Q: Which surface does this minibinder cover on its target, a PepSY-like beta-lactamase inhibitor from Bacteroidota?

The target sequence is: MKLRIKLIISSLFLFIGVSNLSQAQRINANNLEQPSDATARELITVNGSDNNRTENTAVKALFSTLFPNATSPQWSQNASNSFVSFLNNGRRASACFSAKGKLNYAITTCELDQLPKELRKMINKRYKTYSLFNATQIMAYGETAWQAILENETGFITLKYTPDGIEEIQQVKK

The 66-residue starting binder is: LDEEMALEPIPLPLGDKHVAFAHFEPGKVIINILDIKTLKNQEYWVDVDDELARKIYDAVKELRKQ

This is the structural model for those sequences.
């Protein structure tokens, strides 16, 4: 099962990564061609990084400055970017750095009390039947945004908070 | 009760421009793709049959235990 689920996720990545990433689309995944087990293992290895190291000193320095309490870093890179998956205060986080040693983005899990006050007020006012399922802080190219996934018996709603305000970006029924 | 609950999102980096937020229910795979530069989301709904979605859910649940 582990290898088959990695195959399915890897196939979704390949399909999504072709030409459809810039637009919202719905697809029937039952028709997706699945790679062989050997192919899926290669894709997972590339995505997961074989060397778990970065040689970019500027990236290491910035990472240590931005996330001084990070543990268990797992590095991968291509010619233009370094990627790291790590534990930030015990919660999974991800970051991407440019080859010049600048932060492109970071995604960290946050608790309800770490959400902006305006977002918390909106949740309490308009989404009383929901509870917080997951929240993330997104630092992207000098901007900060938050996503909050709310859950109740009927489904999930995702709220996004940016400088432009609060937007309901996804609703999924159970 | 430890019923069949949704699994927390897995942020899946797609290079320097996109991140997928994928989470899983017993019968559904839910994907939201964020464009990192614009901070705009692309809804990406994967419509799989219930049996396949169940196998994906079970596999992800098992991976999280490790």
């Amino acid at each position: 099962m582990k290898l088959r689920i990695k195959l399915i996720i890897s196939s979704l990545f390949l399909f999504i990564g072709v030409s459809n990433l810039s637009q919202a689309q719905r697809i029937n995944a039952n028709n997706l061609e699945q790679p062989s087990d050997a192919t899926a293992r290669e894709l997972i290895t590339v995505n997961g990084s074989d060397n778990n190291r970065t040689e970019n000193t500027a990236v290491k320095a910035l990472f240590s400055t931005l996330f001084p309490n990070a543990t268990s870093p797992q590095w991968s890179q291509n010619a233009s970017n370094s990627f790291v998956s790590f534990l930030n205060n015990g919660r999974r986080a991800s970051a991407c750095f440019s080859a010049k040693g600048k932060l492109n983005y970071a995604i960290t899990t946050c608790e309800l009390d770490q959400l902006p006050k305006e977002l918390r007020k909106m949740i309490n006012k308009r989404y009383k039947t929901y509870s917080l399922f997951n929240a993330t802080q997104i630092m992207a190219y000098g901007e900060t945004a938050w996503q909050a996934i709310l859950e109740n018996e009927t489904g999930f709603i995702t709220l996004k908070y940016t400088p432009d305000g609060i937007e309901e970006i996804q609703q999924v029924k159970k | 009760l430890d019923e069949e609950m949704a699994l927390e999102p897995i942020p899946l980096p797609l290079g320097d421009k996109h991140v997928a937020f994928a989470h899983f229910e017993p019968g559904k795979v839910i994907i939201n793709i964020l464009d990192i530069k614009t901070l705009k989301n692309q809804e990406y709904w994967v419509d799989v049959d219930d049996e396949l979605a169940r196998k994906i859910y079970d596999a992800v649940k098992e991976l999280r235990k490790q």

A: It lies mainly across the target's strands, over a largely hydrophobic surface that includes Tyr105, Ile107, Phe133, Ile138 and Phe156. All structures and binding effects described here are predicted by computation, and none is measured in a laboratory.

Q: Each round mutates the baseline, the best design so far. What does E43F do in the binder's fourth strand?

A: It brings a large predicted gain and enters the baseline. Glu43 only grazes target Gln170, whereas Phe43 packs against Ala24, Phe133, Ile149, Phe156 and Val172 and pairs its backbone with Gln23 and Gln25. An aromatic ring probably suits this nonpolar cluster better than a carboxylate, which is costly to bury. The binder also shifts, so the benefit may extend beyond this site.

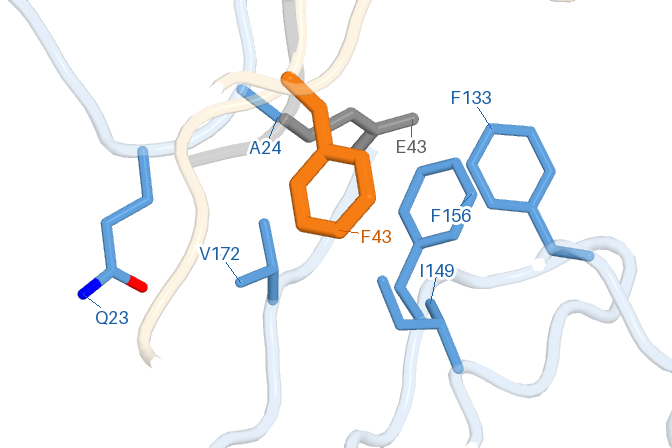
E43F near target Phe133, Ile149 and Phe156, with the old binder laid onto the new pose, the old side chain gray, the new one orange and target residues blue. These views use one predicted model apiece and draw its polar contacts as dashes; only those that persist from model to model count as bonds in the text.

Q: What about L7S/V46M, in a loop and the fourth strand?

A: The pair ranks better, and both mutations are kept. Neither Leu7 nor Ser7 has a steady target contact. Val46 touches target Leu12, Ile27 and Ala29, while Met46 retains only Ala29, which hardly explains a gain. The loop may be responsible, since binder Glu8 gains hydrogen bonds to target Arg92 and Thr109, and binder Pro11 settles against Thr109. Neither mutation can be credited alone.

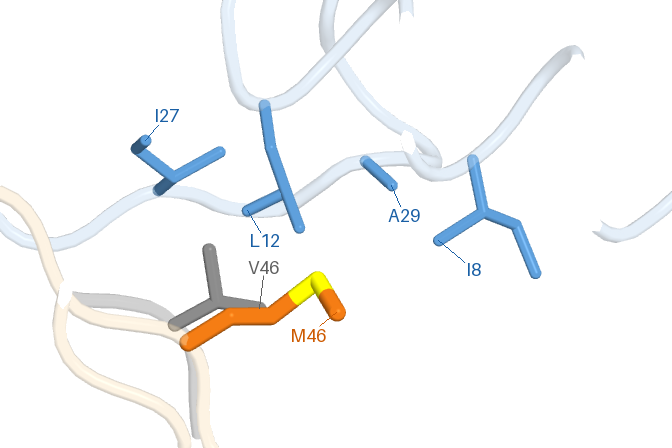
V46M beside target Leu12, Ile27 and Ala29.

Q: How does A20L/Y44V, in the second and fourth strands, fare?

A: It ranks about the same, so the baseline stays. Leu20 loses the contact Ala20 has with target Phe13. Tyr44 lies against target Phe15, Ile16, Gln25 and Ile27, and the smaller valine reaches only Ile27. Binder Met46 picks up Ile27 too, which may partly compensate.

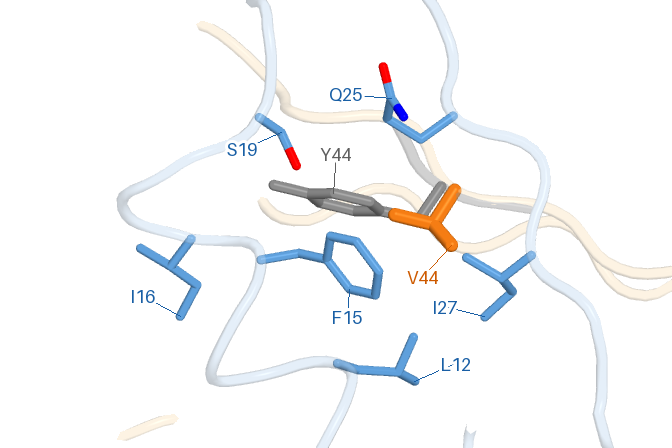
Y44V among target Phe15, Ile16, Gln25 and Ile27.

Q: And L14T/N41L, in the first and fourth strands?

A: Predicted binding is far weaker, and the pair is dropped. Thr14 gives up the leucine's packing on target Phe13. Asn41 hydrogen-bonds to target Gln147 and, through its backbone, to Gln170; Leu41 instead rests on Gln147 and Ile149. The pose moves, and binder Glu8 loses its links to target Arg91, Arg92 and Thr109. Lost packing, lost polar bonds or both could be the cause.

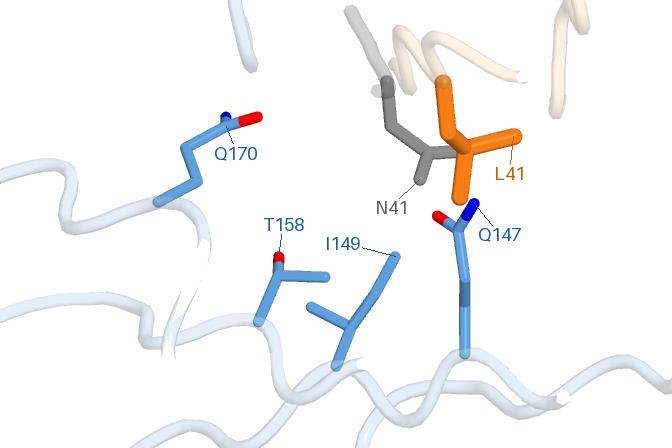
N41L with target Gln147, Ile149 and Gln170.

Q: What happens with E25D/K40R, in the second and fourth strands?

A: The prediction is essentially unchanged, and neither is kept. The shorter Asp25 avoids the glutamate's closeness to the like charge of target Glu151. Arg40 keeps the lysine's contact with target Gln170 and adds a hydrogen bond to the Ile169 backbone. Both look favorable, so the contacts do not explain the tie.

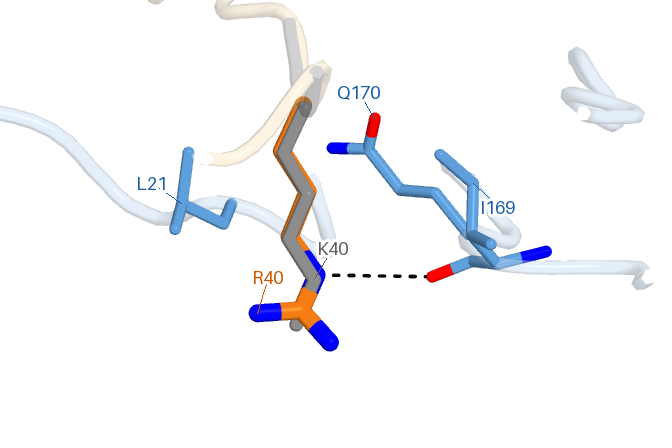
K40R next to target Leu21, Ile169 and Gln170.

Q: What does I31S/I36L do, in the third strand and the following loop?

A: It comes out level, leaving the baseline in place. Ser31 still touches target Phe13 and adds a hydrogen bond to the Leu12 backbone. Leu36 keeps target Tyr105 and also reaches Ala140. With the original partners retained, these may be roughly even exchanges.

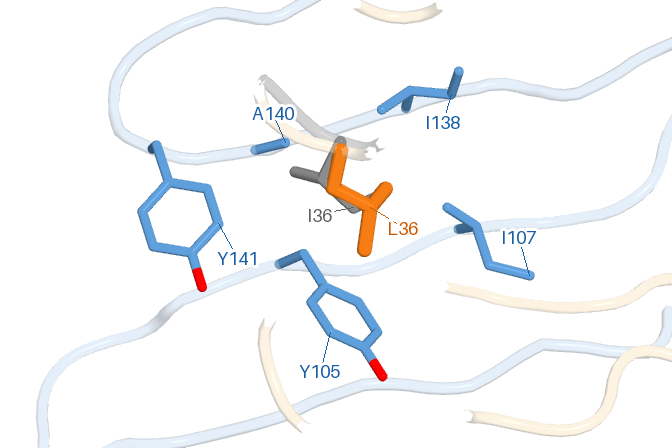
I36L near target Tyr105, Ile107 and Ala140.

Q: How about I10W/I30R, in the early loop and the third strand?

A: This pair comes out ahead in the prediction and is carried forward. Ile10 merely brushes target Arg92, while Trp10 packs against Phe86, Leu87 and Arg92 and hydrogen-bonds to Ser85 and the Ala93 backbone. Arg30 preserves the isoleucine's contact with target Phe133 and adds a salt bridge to Glu151, although it sits near the positive Lys174. Each new residue combines packing with polar bonding, a plausible source of the gain, but their shares cannot be separated.

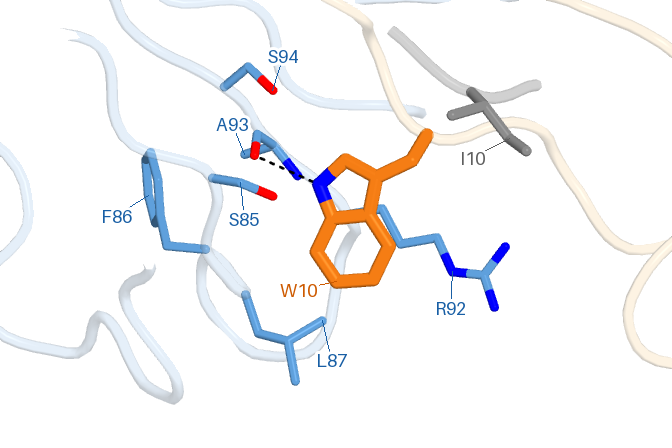
I10W beside target Ser85, Phe86, Leu87 and Arg92.

Q: What follows from L39F, in the fourth strand?

A: Predicted binding holds steady, so Leu39 stays. Leucine touches target Ile138 and Lys160, and the ring adds Ala145, Gln147 and Ile169. Both make a backbone hydrogen bond to Gln147. Binder Leu34 and Ile36 lose some packing, possibly offsetting the extra coverage.

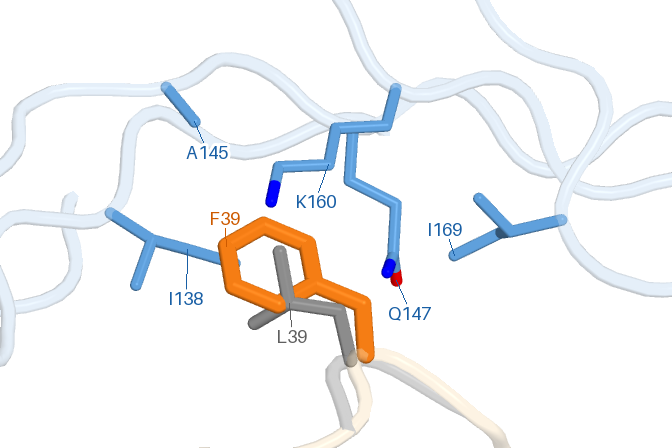
L39F among target Ile138, Gln147, Lys160 and Ile169.

Q: And L14M/V19F, in the first and second strands?

A: That is a predicted loss, and it is discarded. Met14 adds target Leu12 to the existing Phe13 contact, and Phe19 adds target Ser94 to Tyr105 and Ile107. However, binder Ser7 and Glu8 lose their hydrogen bonds to target Arg92. The new side chains may fit locally at the expense of that loop.

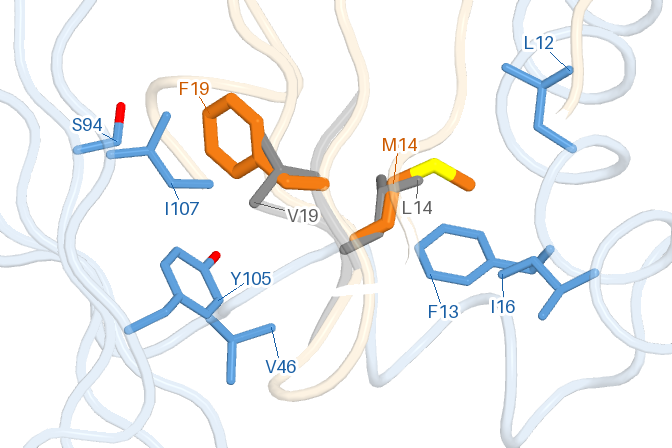
V19F and L14M with target Leu12, Phe13, Ser94, Tyr105 and Ile107.

Q: What if L39G removes that side chain altogether?

A: It ranks about equally and is not adopted. Gly39 loses the packing on target Ile138 and Lys160 but retains the backbone bond to Gln147. Since glycine, leucine and phenylalanine fare alike, the backbone probably matters more here than the side chain.

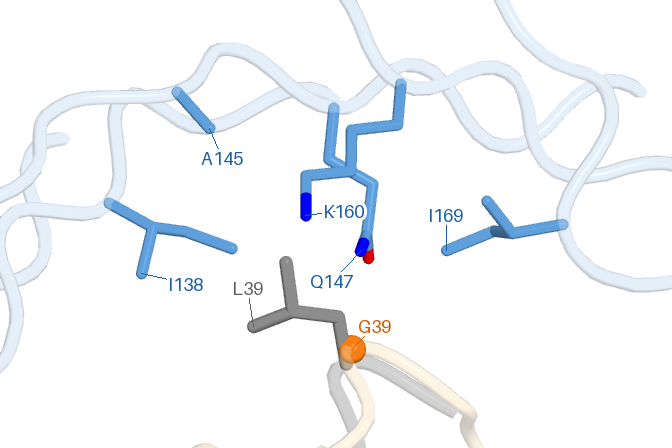
L39G near target Ile138, Gln147 and Lys160.

Q: How does P13S, in the first strand, compare?

A: Expected affinity is much the same, and proline remains. Pro13 rests on target Phe83 and Ser94, while serine keeps Phe83 and hydrogen-bonds to Tyr105. Binder Trp10 loses its bonds to target Ser85 and Ala93, so the changes may cancel.

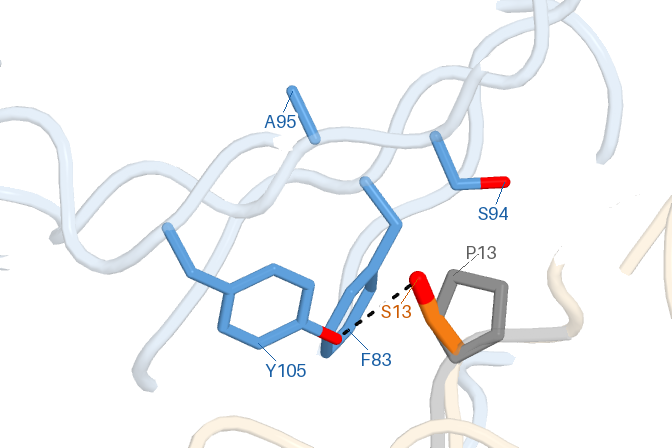
P13S beside target Phe83, Ser94 and Tyr105.

Q: What about E62D, in the binder's helix?

A: The ranking hardly moves, and the baseline stands. Glu62 only skims target Lys6, and the shorter aspartate has no steady partner, so there seems to be little to lose.

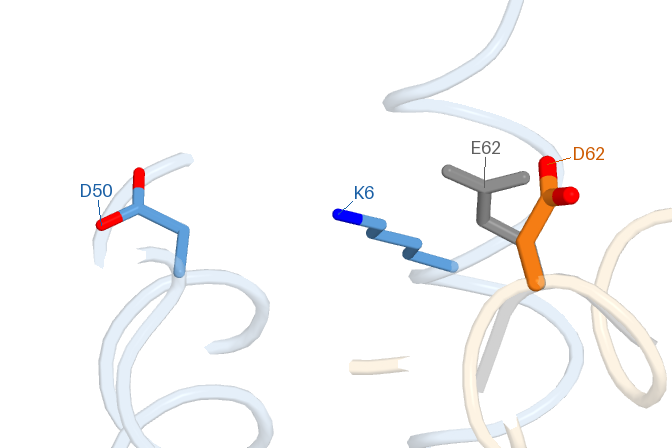
E62D with target Lys6 and Asp50.

Q: What comes of E8Y/L52Y, in the early loop and the helix?

A: It is expected to reduce affinity and is set aside. Glu8 forms a salt bridge with target Arg91, a backbone hydrogen bond to Arg92 and a hydrogen bond to Thr109. Tyr8 keeps only a glancing contact with Arg92. Tyr52 packs more fully on target Ala29 than leucine does. Losing the polar network is a likely cause, even though Glu8 sits near the negative target Glu111, but this round does not isolate it.

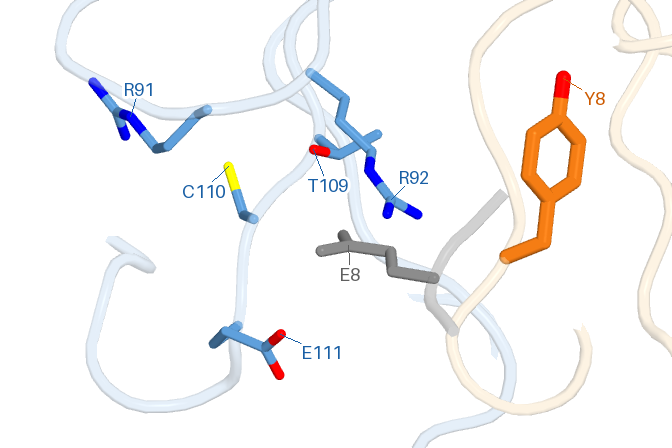
E8Y near target Arg91, Arg92, Thr109 and Glu111.

Q: And Q66T, at the binder's C-terminus?

A: It ties in the prediction and is left out. Gln66 has no lasting contact, while threonine touches target Asp50. A contact at a potentially mobile chain end may be worth little.

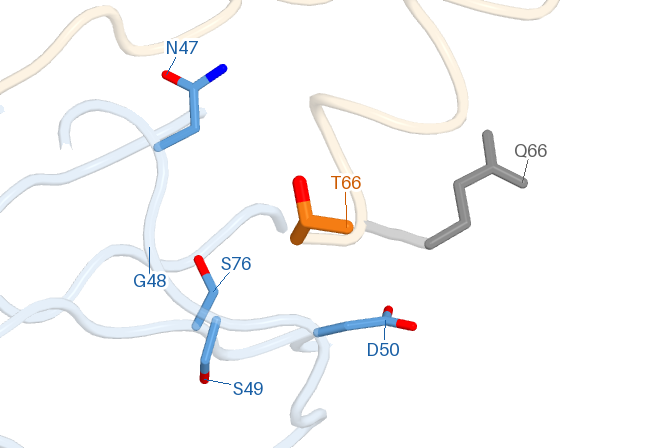
Q66T near target Ser49 and Asp50, with the old binder laid onto the new pose.

Q: What does R30W do in the third strand?

A: Predicted binding is similar, so Arg30 stays. Tryptophan gives up the salt bridge to target Glu151 but removes the like-charge pairing with Lys174, and it packs on Ala24, Phe133, Phe156 and Lys174. This mixed patch seems to accept either charge pairing or broader packing.

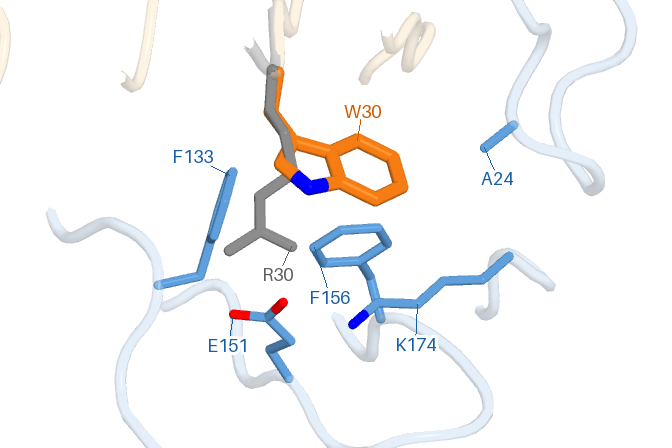
R30W among target Phe133, Glu151, Phe156 and Lys174.

Q: How does K37W/L52F, in a loop and the helix, turn out?

A: There is no clear predicted gain or loss, and neither is retained. Trp37 leans on target Tyr141 just as lysine does, and Phe52 firms up a marginal contact with target Ala29. Neither ring finds a new partner, which may explain the result.

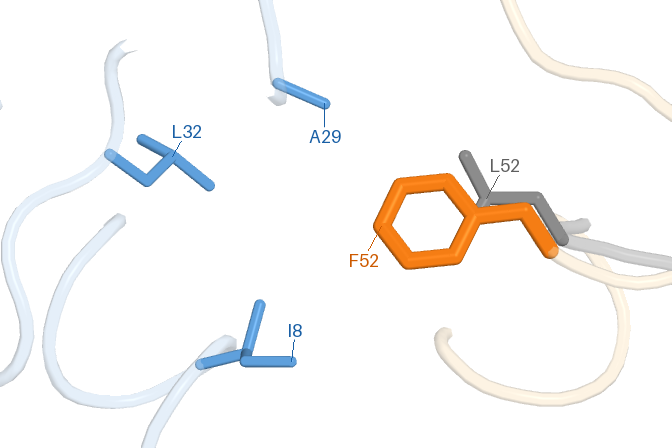
L52F beside target Ile8, Ala29 and Leu32.

Q: What about I33Y, in the third strand?

A: It ranks alongside the baseline, which is kept. Both side chains lie against target Ile16. Binder Phe21 and Ile31 gain packing while Leu34, Ile36 and Lys55 lose some, suggesting that contacts are simply redistributed.

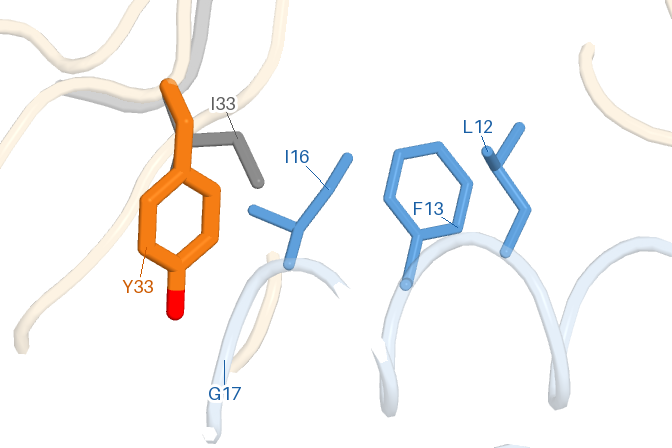
I33Y near target Leu12, Phe13 and Ile16.

Q: And M46Q, in the fourth strand?

A: The prediction is about even, and Met46 stays. In this baseline, methionine packs on target Ile27, Ala29 and Leu32, whereas glutamine scarcely reaches Ile27. That hydrophobic packing appears dispensable.

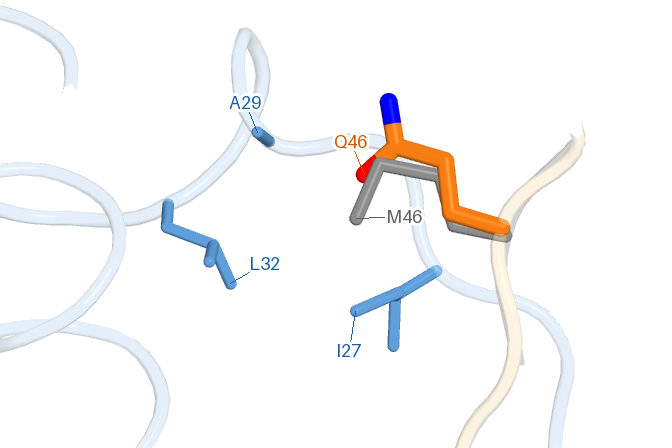
M46Q with target Ile27, Ala29 and Leu32.

Q: Which design ranks best overall?

A: The one carrying L7S/I10W/I30R/E43F/V46M, which ranks far better than the start and has a confidently predicted interface.

Its sequence is: LDEEMASEPWPLPLGDKHVAFAHFEPGKVRINILDIKTLKNQFYWMDVDDELARKIYDAVKELRKQ

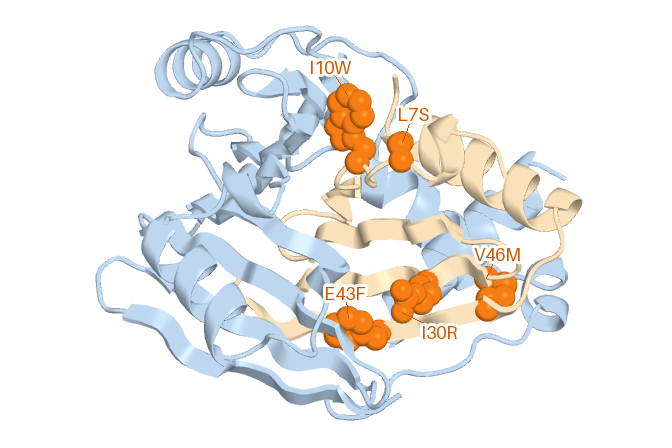
The whole final complex, with the target pale blue, the binder pale orange and the side chains that differ from the start as orange spheres.

Q: What does this target want from a binder?

A: The predictions most clearly favor an aromatic residue at binder position 43, set against the target's nonpolar Phe133, Ile149, Phe156 and Val172. Around it, the fourth strand makes backbone hydrogen bonds to target Gln25, Ile27, Gln147 and Gln170. They also favor a loop secured around target Arg91, Arg92 and Thr109, with a small polar residue at binder position 7, an acid at 8 and tryptophan at 10, though that evidence comes from paired mutations.

Binder position 30 accepts arginine or tryptophan, while 39 and 46 tolerate quite different side chains. The predictions favor keeping binder Leu14 on target Phe13, a compact Val19 on target Tyr105 and Ile107, and a polar Asn41 by target Gln147, again judging from pairs. What to avoid is extra packing bought at the cost of the polar bonds around binder Glu8, which are disrupted in every variant that ranks worse.